The target is the glutathione-dependent formaldehyde-activating protein (GFA) from Devosiaceae.

Target sequence: MRQTHHGSCHCGAVSFEADVDLSAESRRCNCTYCAKTRYWKSFVGVDDIRLLAGAESLADYRAPDSLWPPDHIHHHFCKTCGVQLYSRGFLEQMGGWFYALNIAVLDGVSPQDFAKVPITYENGVQDKQMEPPEVTSYL

Starting nanobody, numbered sequentially along the chain: QVQLVESGGGLVQAGGSLRLSCAASGFTSSTVWMYWYRQAPGKEREWVAAISSSGDRTEYADSVKGRFTISRDNAKNTVYLQMNSLKPEDTAVYYCYVFYYGEYWGQGTQVTVSA

Predicted starting complex, target first:
């Protein structure tokens, strides 16, 4: 069931609300950006993330080794504490513009509820999204 | 290039009304939330209101709920802030804001509410 969640970075400078269904598929990817950031993604629509505080603390990063075209995925993180919050992207097969939300930054979600979230592991290193990576335990 | 231009500020007596406009250009404004912030002298900039890409969802800071209304006209790439029942504590520079491959702020428009 789709619900509104509060999310924040670690230092509290950035906070936002997100509309997300935590029973829907989430993803972890072995590409270098996702592996280094421990990015736990759920995909949401363009209206499903709204900034509450910390407009001046939010930063944008485009990974140079991304498999996406340069204008299609941008990562948003806190300048102060470095926490990855969400990413904005564009793909025709996803209906156009979308966000990837780092569900790890959602506040008030119990460990038991996090444990119920379905995870699909993606092979972003070899561009084989339909085939899981051989090793996933470090993701 | 992303550009935001506010207008509509001015001097008004307490209890009065003003309507602010934010003209947006250089990006696909119909795909993002748009925001109003304000900054009173000597204070930090604070969030005031937000509106969804289609305009069907709005959010307000507690201090302005019931008095301010945010709206948008996507055909004109413009966001509005209707401010009613103004109080002296609403005196501030009001900024339009979007995050679209980086933060973008308008130049601000001054609102002064006299007692």
């Amino acid at each position: 069931m789709r619900q509104t969640h509060h999310g924040s970075c670690h230092c509290g400078a950035v906070s936002f609300e997100a509309d997300v269904d935590l029973s829907a598929e989430s993803r972890r990817c072995n590409c270098t950006y996702c592996a280094k950031t421990r990015y736990w993604k759920s995909f949401v629509g363009v209206d499903d993330i709204r900034l509450l505080a910390g407009a001046e603390s939010l930063a944008d990063y485009r990974a140079p080794d991304s498999l996406w075209p340069p204008d299609h995925i941008h990562h948003h993180f806190c300048k102060t504490c470095g926490v990855q919050l969400y990413s904005r992207g564009f793909l025709e097969q996803m209906g156009g513009w979308f966000y990837a939300l780092n569900i790890a930054v959602l506040d008030g979600v119990s460990p038991q509820d996090f444990a119920k979230v379905p995870i699909t592991y993606e092979n972003g290193v070899q561009d084989k999204q339909m085939e899981p990576p051989e090793v996933t335990s470090y993701l | 290039q992303v550009q935001l231009v506010e207008s509509g500020g001015g001097l008004v007596q307490a209890g009065g009304s003003l309507r602010l406009s934010c003209a947006a250009s250089g990006f696909t404004s119909s795909t993002v939330w748009m925001y109003w912030y304000r900054q009173a002298p000597g204070k930090e900039r604070e969030w005031v209101a937000a509106i969804s890409s289609s305009g069907d969802r709005t959010e307000y800071a507690d201090s302005v709920k019931g008095r301010f209304t945010i709206s948008r006209d996507n055909a004109k790439n413009t966001v509005y802030l209707q401010m009613n029942s103004l109080k002296p504590e609403d005196t501030a520079v009001y900024y339009c804001y979007v995050f679209y491959y980086g933060e973008y702020w308008g130049q601000g428009t001054q609102v002064t509410v006299s007692a």

All structures and outcomes here are computed predictions, not laboratory measurements.

## Step 1: Thr31 and Glu103

The starting nanobody, the first parent sequence, has no reliable placement on the target, so its contacts are unknown. Changing its threonine 31 to isoleucine in CDR1 and glutamate 103 to glycine in CDR3 is predicted to be deleterious. The placement stays uncertain, leaving the result unexplained, and both replacements are discarded.

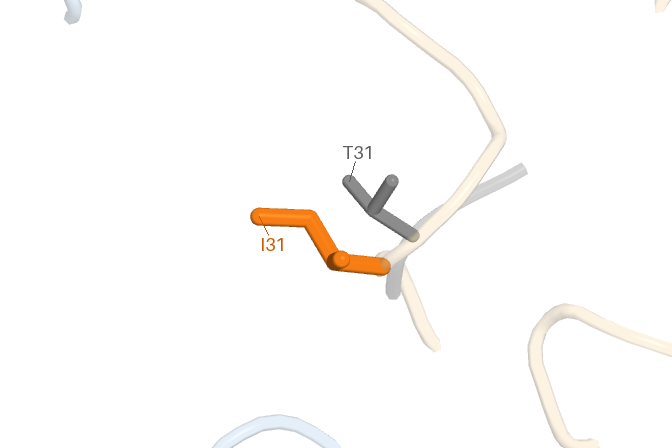
Threonine 31 to isoleucine (old side chain gray, new orange), with the old binder overlaid on the new pose and no target residue (otherwise blue) near enough to draw. Each close-up shows one of several predicted models, with close polar atoms joined by dashes; the text goes by what most predictions agree on, which may be fewer bonds.

## Step 2: Ser53 and Tyr101

Serine 53 to phenylalanine in CDR2 accompanies tyrosine 101 to threonine in CDR3, again with no known contacts. The pair is predicted to be deleterious. No dependable complex emerges to suggest why, and the parent sequence stays.

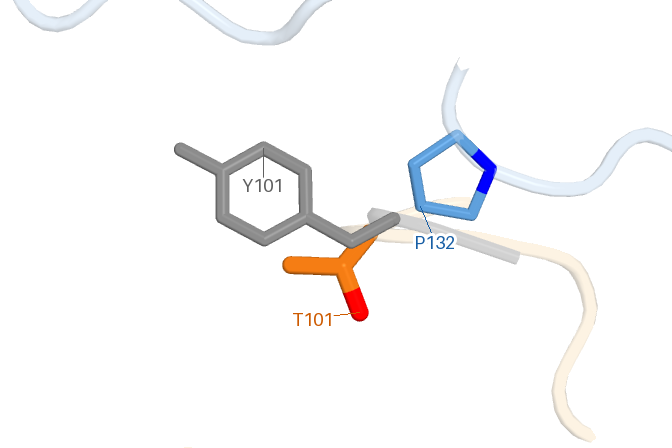
Tyrosine 101 to threonine near target Pro132, with the old binder overlaid on the new pose.

## Step 3: Thr28 and Thr31

Two CDR1 residues without assigned contacts change: threonine 28 to aspartate and threonine 31 to isoleucine. The combination is predicted to be beneficial and becomes the parent sequence.

Binder Ile31 rests against target Trp97, while binder Asp28 finds no lasting partner. A nonpolar side chain plausibly suits the indole ring better than threonine does. However, Ile31 also appears in step 1, so it cannot take the credit alone.

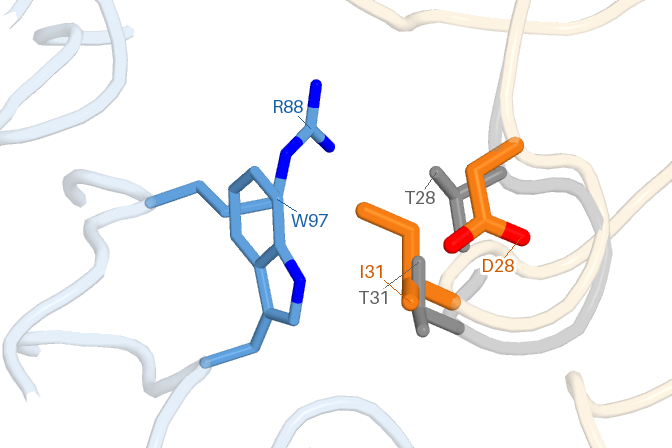
Threonine 31 to isoleucine and threonine 28 to aspartate, with target Arg88 and Trp97.

## Step 4: Ser53 and Tyr97

The replacements are serine 53 to lysine and, in CDR3, tyrosine 97 to tryptophan. The serine hydrogen-bonds to target Asp47; the tyrosine touches target Leu51 and Ala55, hydrogen-bonding to the latter's backbone. The predicted effect is strongly deleterious, and neither is kept. The binder loses its defined placement, perhaps because larger side chains cannot reproduce those bonds.

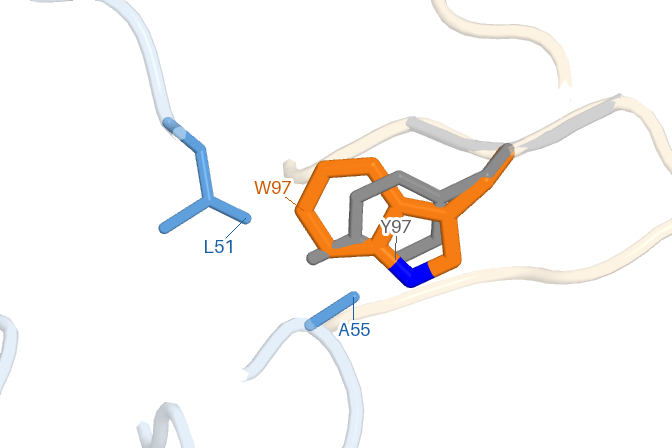
Tyrosine 97 to tryptophan, overlaid on the earlier pose beside target Leu51 and Ala55.

## Step 5: Phe99 and Tyr101

In CDR3, phenylalanine 99 to histidine joins tyrosine 101 to valine. The phenylalanine lies against target Leu58, Ala59, Asp60 and His76, and its backbone hydrogen-bonds to target Arg88. The tyrosine hydrogen-bonds to target Asp71 and touches target His74.

This step is predicted to be strongly deleterious and is dropped. No reliable contacts remain. Histidine may be too polar for the partly hydrophobic site, and valine lacks tyrosine's reach and hydroxyl.

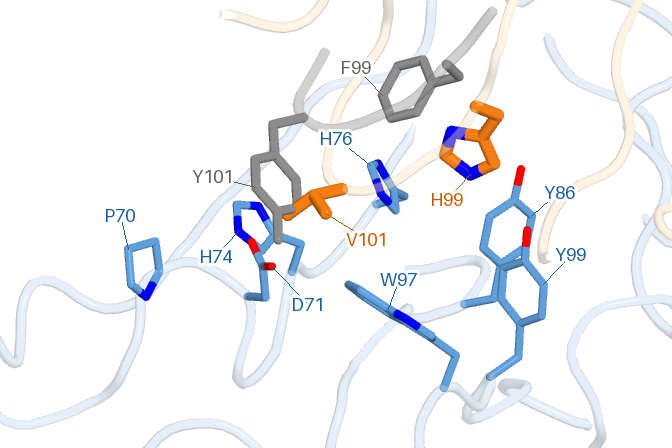
Phenylalanine 99 to histidine and tyrosine 101 to valine, with target residues including Asp71, His74 and His76.

## Step 6: Tyr35 and Phe99

Tyrosine 35 to tryptophan alters a CDR1 residue that touches target Leu51 and hydrogen-bonds to its backbone, while phenylalanine 99 to histidine recurs beside target Leu58. Predicted to be strongly deleterious, the pair is rejected. The complex becomes uncertain; the recurring histidine is suspect, but the missing tyrosine hydroxyl could also matter.

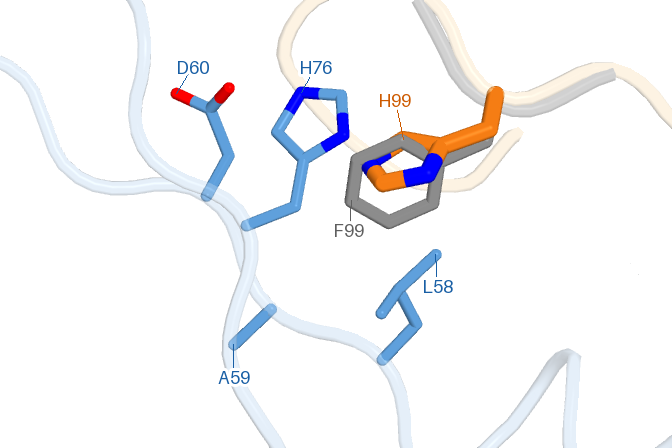
Phenylalanine 99 to histidine, overlaid on the earlier pose with target Leu58, Ala59, Asp60 and His76.

## Step 7: Phe99 and Tyr101

Phenylalanine 99 to asparagine and tyrosine 101 to glutamine remove the rings that meet target His76 and His74. The outcome is predicted to be strongly deleterious, so the parent sequence stands. The variant has no settled position, possibly because polar amides cannot replace broad aromatic surfaces.

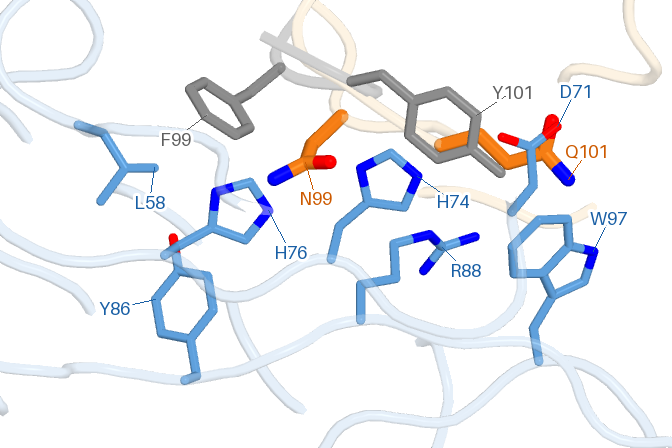
Phenylalanine 99 to asparagine and tyrosine 101 to glutamine, with target residues including Leu58, His74 and His76.

## Step 8: Ile31 and Tyr101

A reversion, isoleucine 31 to threonine, comes with tyrosine 101 to arginine. The isoleucine contacts target Trp97, and the tyrosine target Asp71 and His74. Together they are predicted to be strongly deleterious and are discarded. Although arginine could in principle pair with the aspartate, no credible interface forms; lost packing at either position may be responsible.

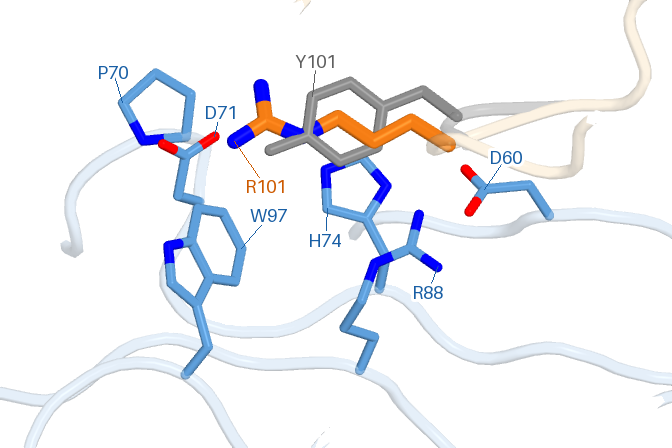
Tyrosine 101 to arginine, overlaid on the earlier pose with target residues including Asp71, His74 and Arg88.

## Step 9: Trp33 and Gly102

Tryptophan 33 to tyrosine in CDR1 accompanies glycine 102 to asparagine in CDR3. The tryptophan hydrogen-bonds to the target backbone at Asp47 and Ile49 and leans on target Asp47 and Arg50; the glycine only grazes target Asp60.

The prediction is strongly deleterious, and neither is retained. The binder's position becomes unclear. Tyrosine may miss the indole's bonding geometry, or asparagine may strain the loop.

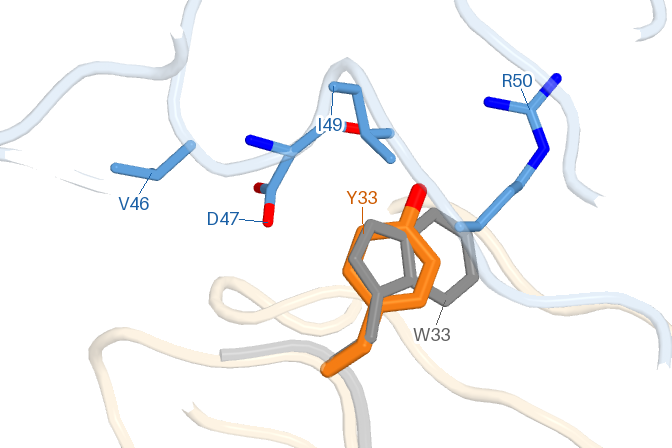
Tryptophan 33 to tyrosine, overlaid on the earlier pose with target Val46, Asp47, Ile49 and Arg50.

## Step 10: Arg57 and Glu103

Arginine 57 to serine in CDR2 and glutamate 103 to glutamine remove two charges. The arginine, though near target Arg50, forms salt bridges with target Asp19 and Asp48 and hydrogen-bonds to the target backbone at Asp47. The glutamate pairs with target Lys79.

This variant is predicted to be strongly deleterious and is set aside. Lost charge pairing may explain its uncertain placement.

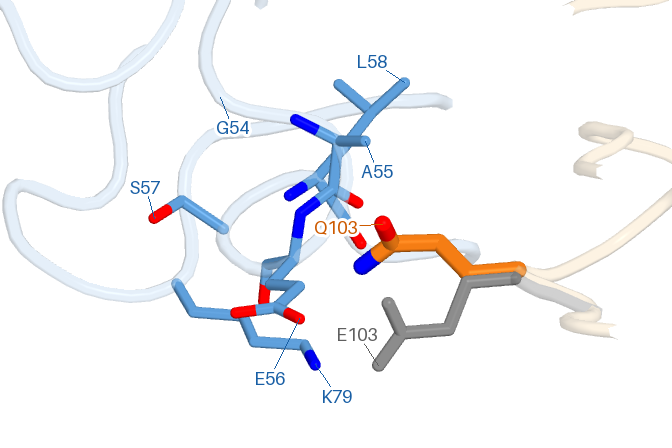
Glutamate 103 to glutamine, overlaid on the earlier pose with target residues including Glu56 and Lys79.

## Step 11: Ser53 and Asp56

Serine 53 to isoleucine and aspartate 56 to asparagine alter CDR2 beside target Asp47, which hydrogen-bonds to the serine and shares the aspartate's charge. A strongly deleterious effect is predicted, and the parent sequence remains. No trustworthy complex results, suggesting that any relief of repulsion cannot offset exchanging a small hydroxyl for bulk.

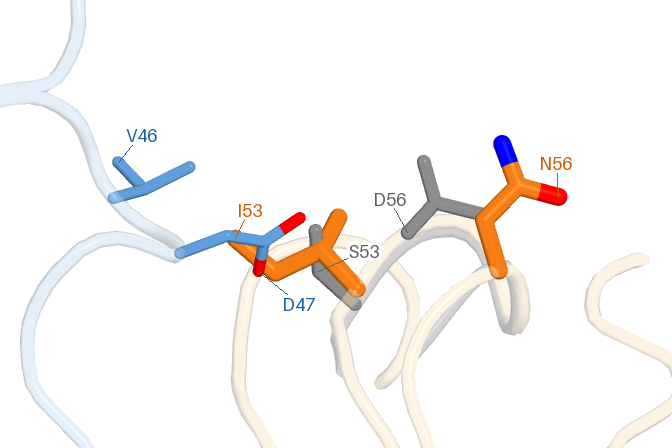
Serine 53 to isoleucine and aspartate 56 to asparagine, overlaid on the earlier pose with target Val46 and Asp47.

## Step 12: Ser52 and Tyr100

Serine 52 to alanine in CDR2 joins tyrosine 100 to tryptophan in CDR3. The serine touches target Asp47, and the tyrosine's backbone hydrogen-bonds to target Arg88. The pair is predicted to be strongly beneficial and enters the parent sequence.

Both contacts survive, and binder Trp100 now also lies against target Arg88 and Trp97. Elsewhere, binder Glu103 gains contact with target Glu56, and binder Asp56 no longer sits close to target Asp47. The larger ring probably adds useful packing, although its contribution cannot be separated from the alanine's.

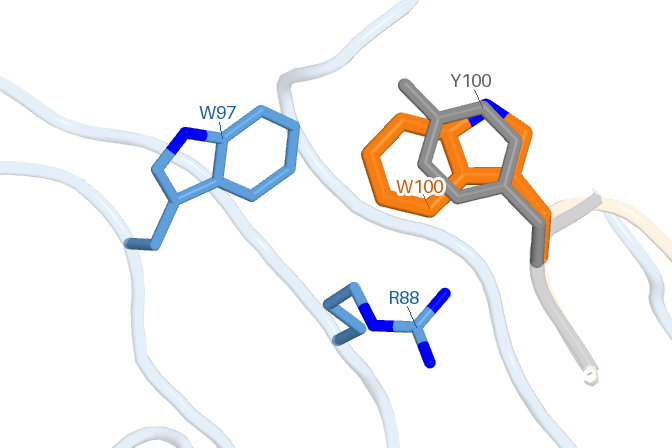
Tyrosine 100 to tryptophan, with target Arg88 and Trp97.

## Step 13: Trp33 and Arg57

Tryptophan 33 to aspartate removes the ring beside target Asp47, Ile49 and Arg50, while arginine 57 to lysine alters the partner of target Asp19. These replacements are predicted to be strongly deleterious and are dropped. The interface becomes undefined. Aspartate likely sacrifices packing and repels target Asp47, and lysine may not reproduce arginine's hydrogen bonding.

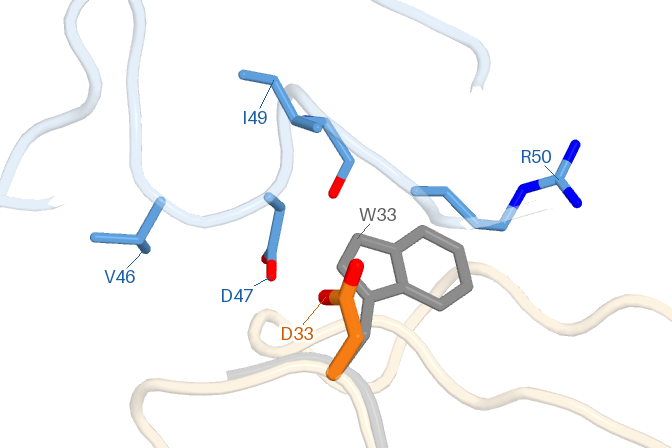
Tryptophan 33 to aspartate, overlaid on the earlier pose with target Val46, Asp47, Ile49 and Arg50.

## Step 14: Val32 and Phe99

Valine 32 to glutamine changes a CDR1 residue that brushes target Arg88, and phenylalanine 99 to threonine removes the ring against target Leu58 and His76. The result, predicted to be strongly deleterious, is not kept. New contacts cannot be assigned, but threonine is plausibly too small for the ring's site.

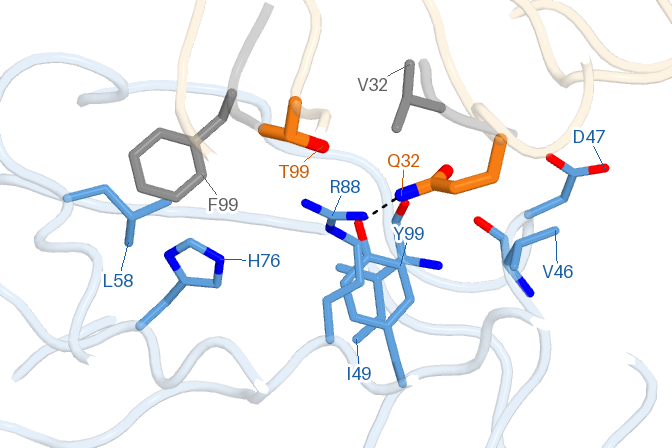
Phenylalanine 99 to threonine and valine 32 to glutamine, with target residues including Leu58, His76 and Arg88.

## Step 15: Phe99 and Trp100

Phenylalanine 99 to leucine, at that same site, accompanies tryptophan 100 to tyrosine, beside target Arg88 and Trp97. The change is predicted to be strongly deleterious and is rejected. The binder lacks a dependable position. Hydrophobicity alone may not suffice at position 99, though the loss of binder Trp100 confounds that inference.

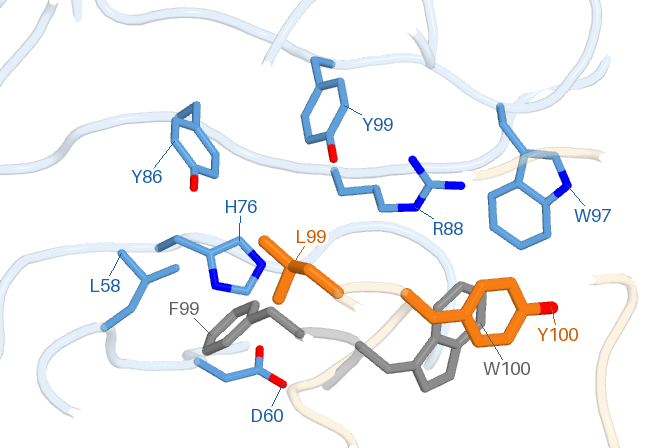
Phenylalanine 99 to leucine and tryptophan 100 to tyrosine, with target residues including Leu58, His76, Arg88 and Trp97.

## Step 16: Ser29 and Glu103

Serine 29 to isoleucine alters a CDR1 residue with no persistent contact. Glutamate 103 to glycine removes a side chain that touches target Glu56 and pairs with target Lys79. This step is predicted to be beneficial, and both replacements are kept.

Neither new residue consistently meets the target. Binder Tyr37 also loses contact with target Ala55, and binder Tyr97 loses its hydrogen bond there, so the contacts do not explain the gain. Given step 1, the glycine's effect may depend on its context.

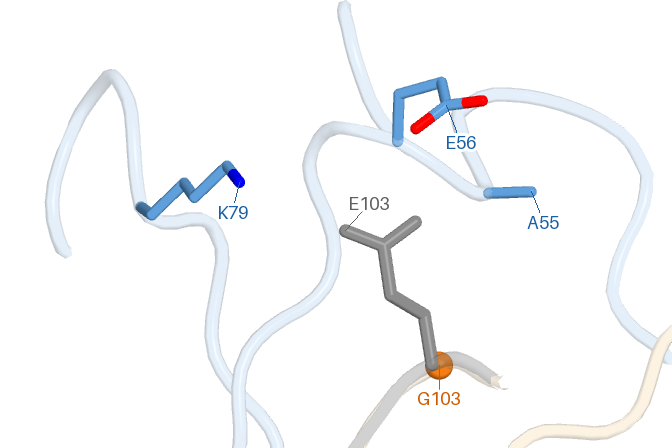
Glutamate 103 to glycine, with target Ala55, Glu56 and Lys79.

## What the predictions favor

The best design is predicted to be far better than the start and carries Asp28, Ile29, Ile31, Ala52, Trp100 and Gly103.

Its sequence is: QVQLVESGGGLVQAGGSLRLSCAASGFDISIVWMYWYRQAPGKEREWVAAIASSGDRTEYADSVKGRFTISRDNAKNTVYLQMNSLKPEDTAVYYCYVFWYGGYWGQGTQVTVSA

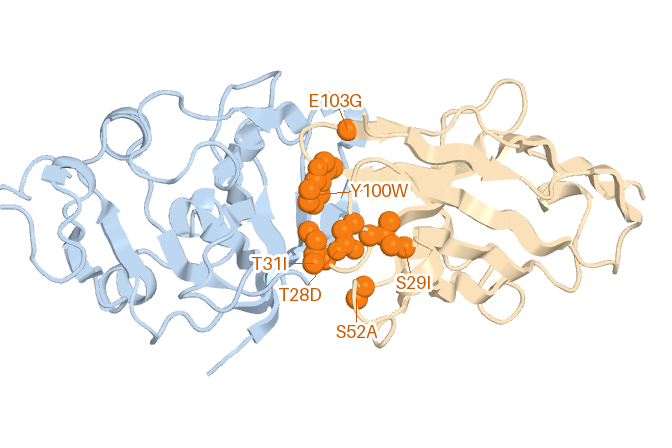
The final complex, with the target pale blue, the binder pale orange and side chains that differ from the start as orange spheres.

The predictions favor an aromatic CDR3: Tyr97 against target Leu51 and Ala55, Phe99 against target residues 58 to 60 and His76, Trp100 against target Arg88 and Trp97, and Tyr101 against target His74. In CDR1, they favor nonpolar Ile31 beside target Trp97, with Trp33 and Tyr35 supplying rings that both pack and hydrogen-bond to the target backbone.

Polar contacts complete the modelled interface. The binder's small Ser53 hydrogen-bonds to target Asp47, its Arg57 pairs with target Asp19, and its framework Arg45 pairs with target Glu56. The salt bridge to target Lys79 appears dispensable.

Because replacements come in pairs, single-position rules remain inferences. With that caution, the predictions disfavor bulky residues at binder position 53, nonaromatic ones at 101, and replacing the binder's Trp33, Arg57 or Phe99, even with chemically similar residues.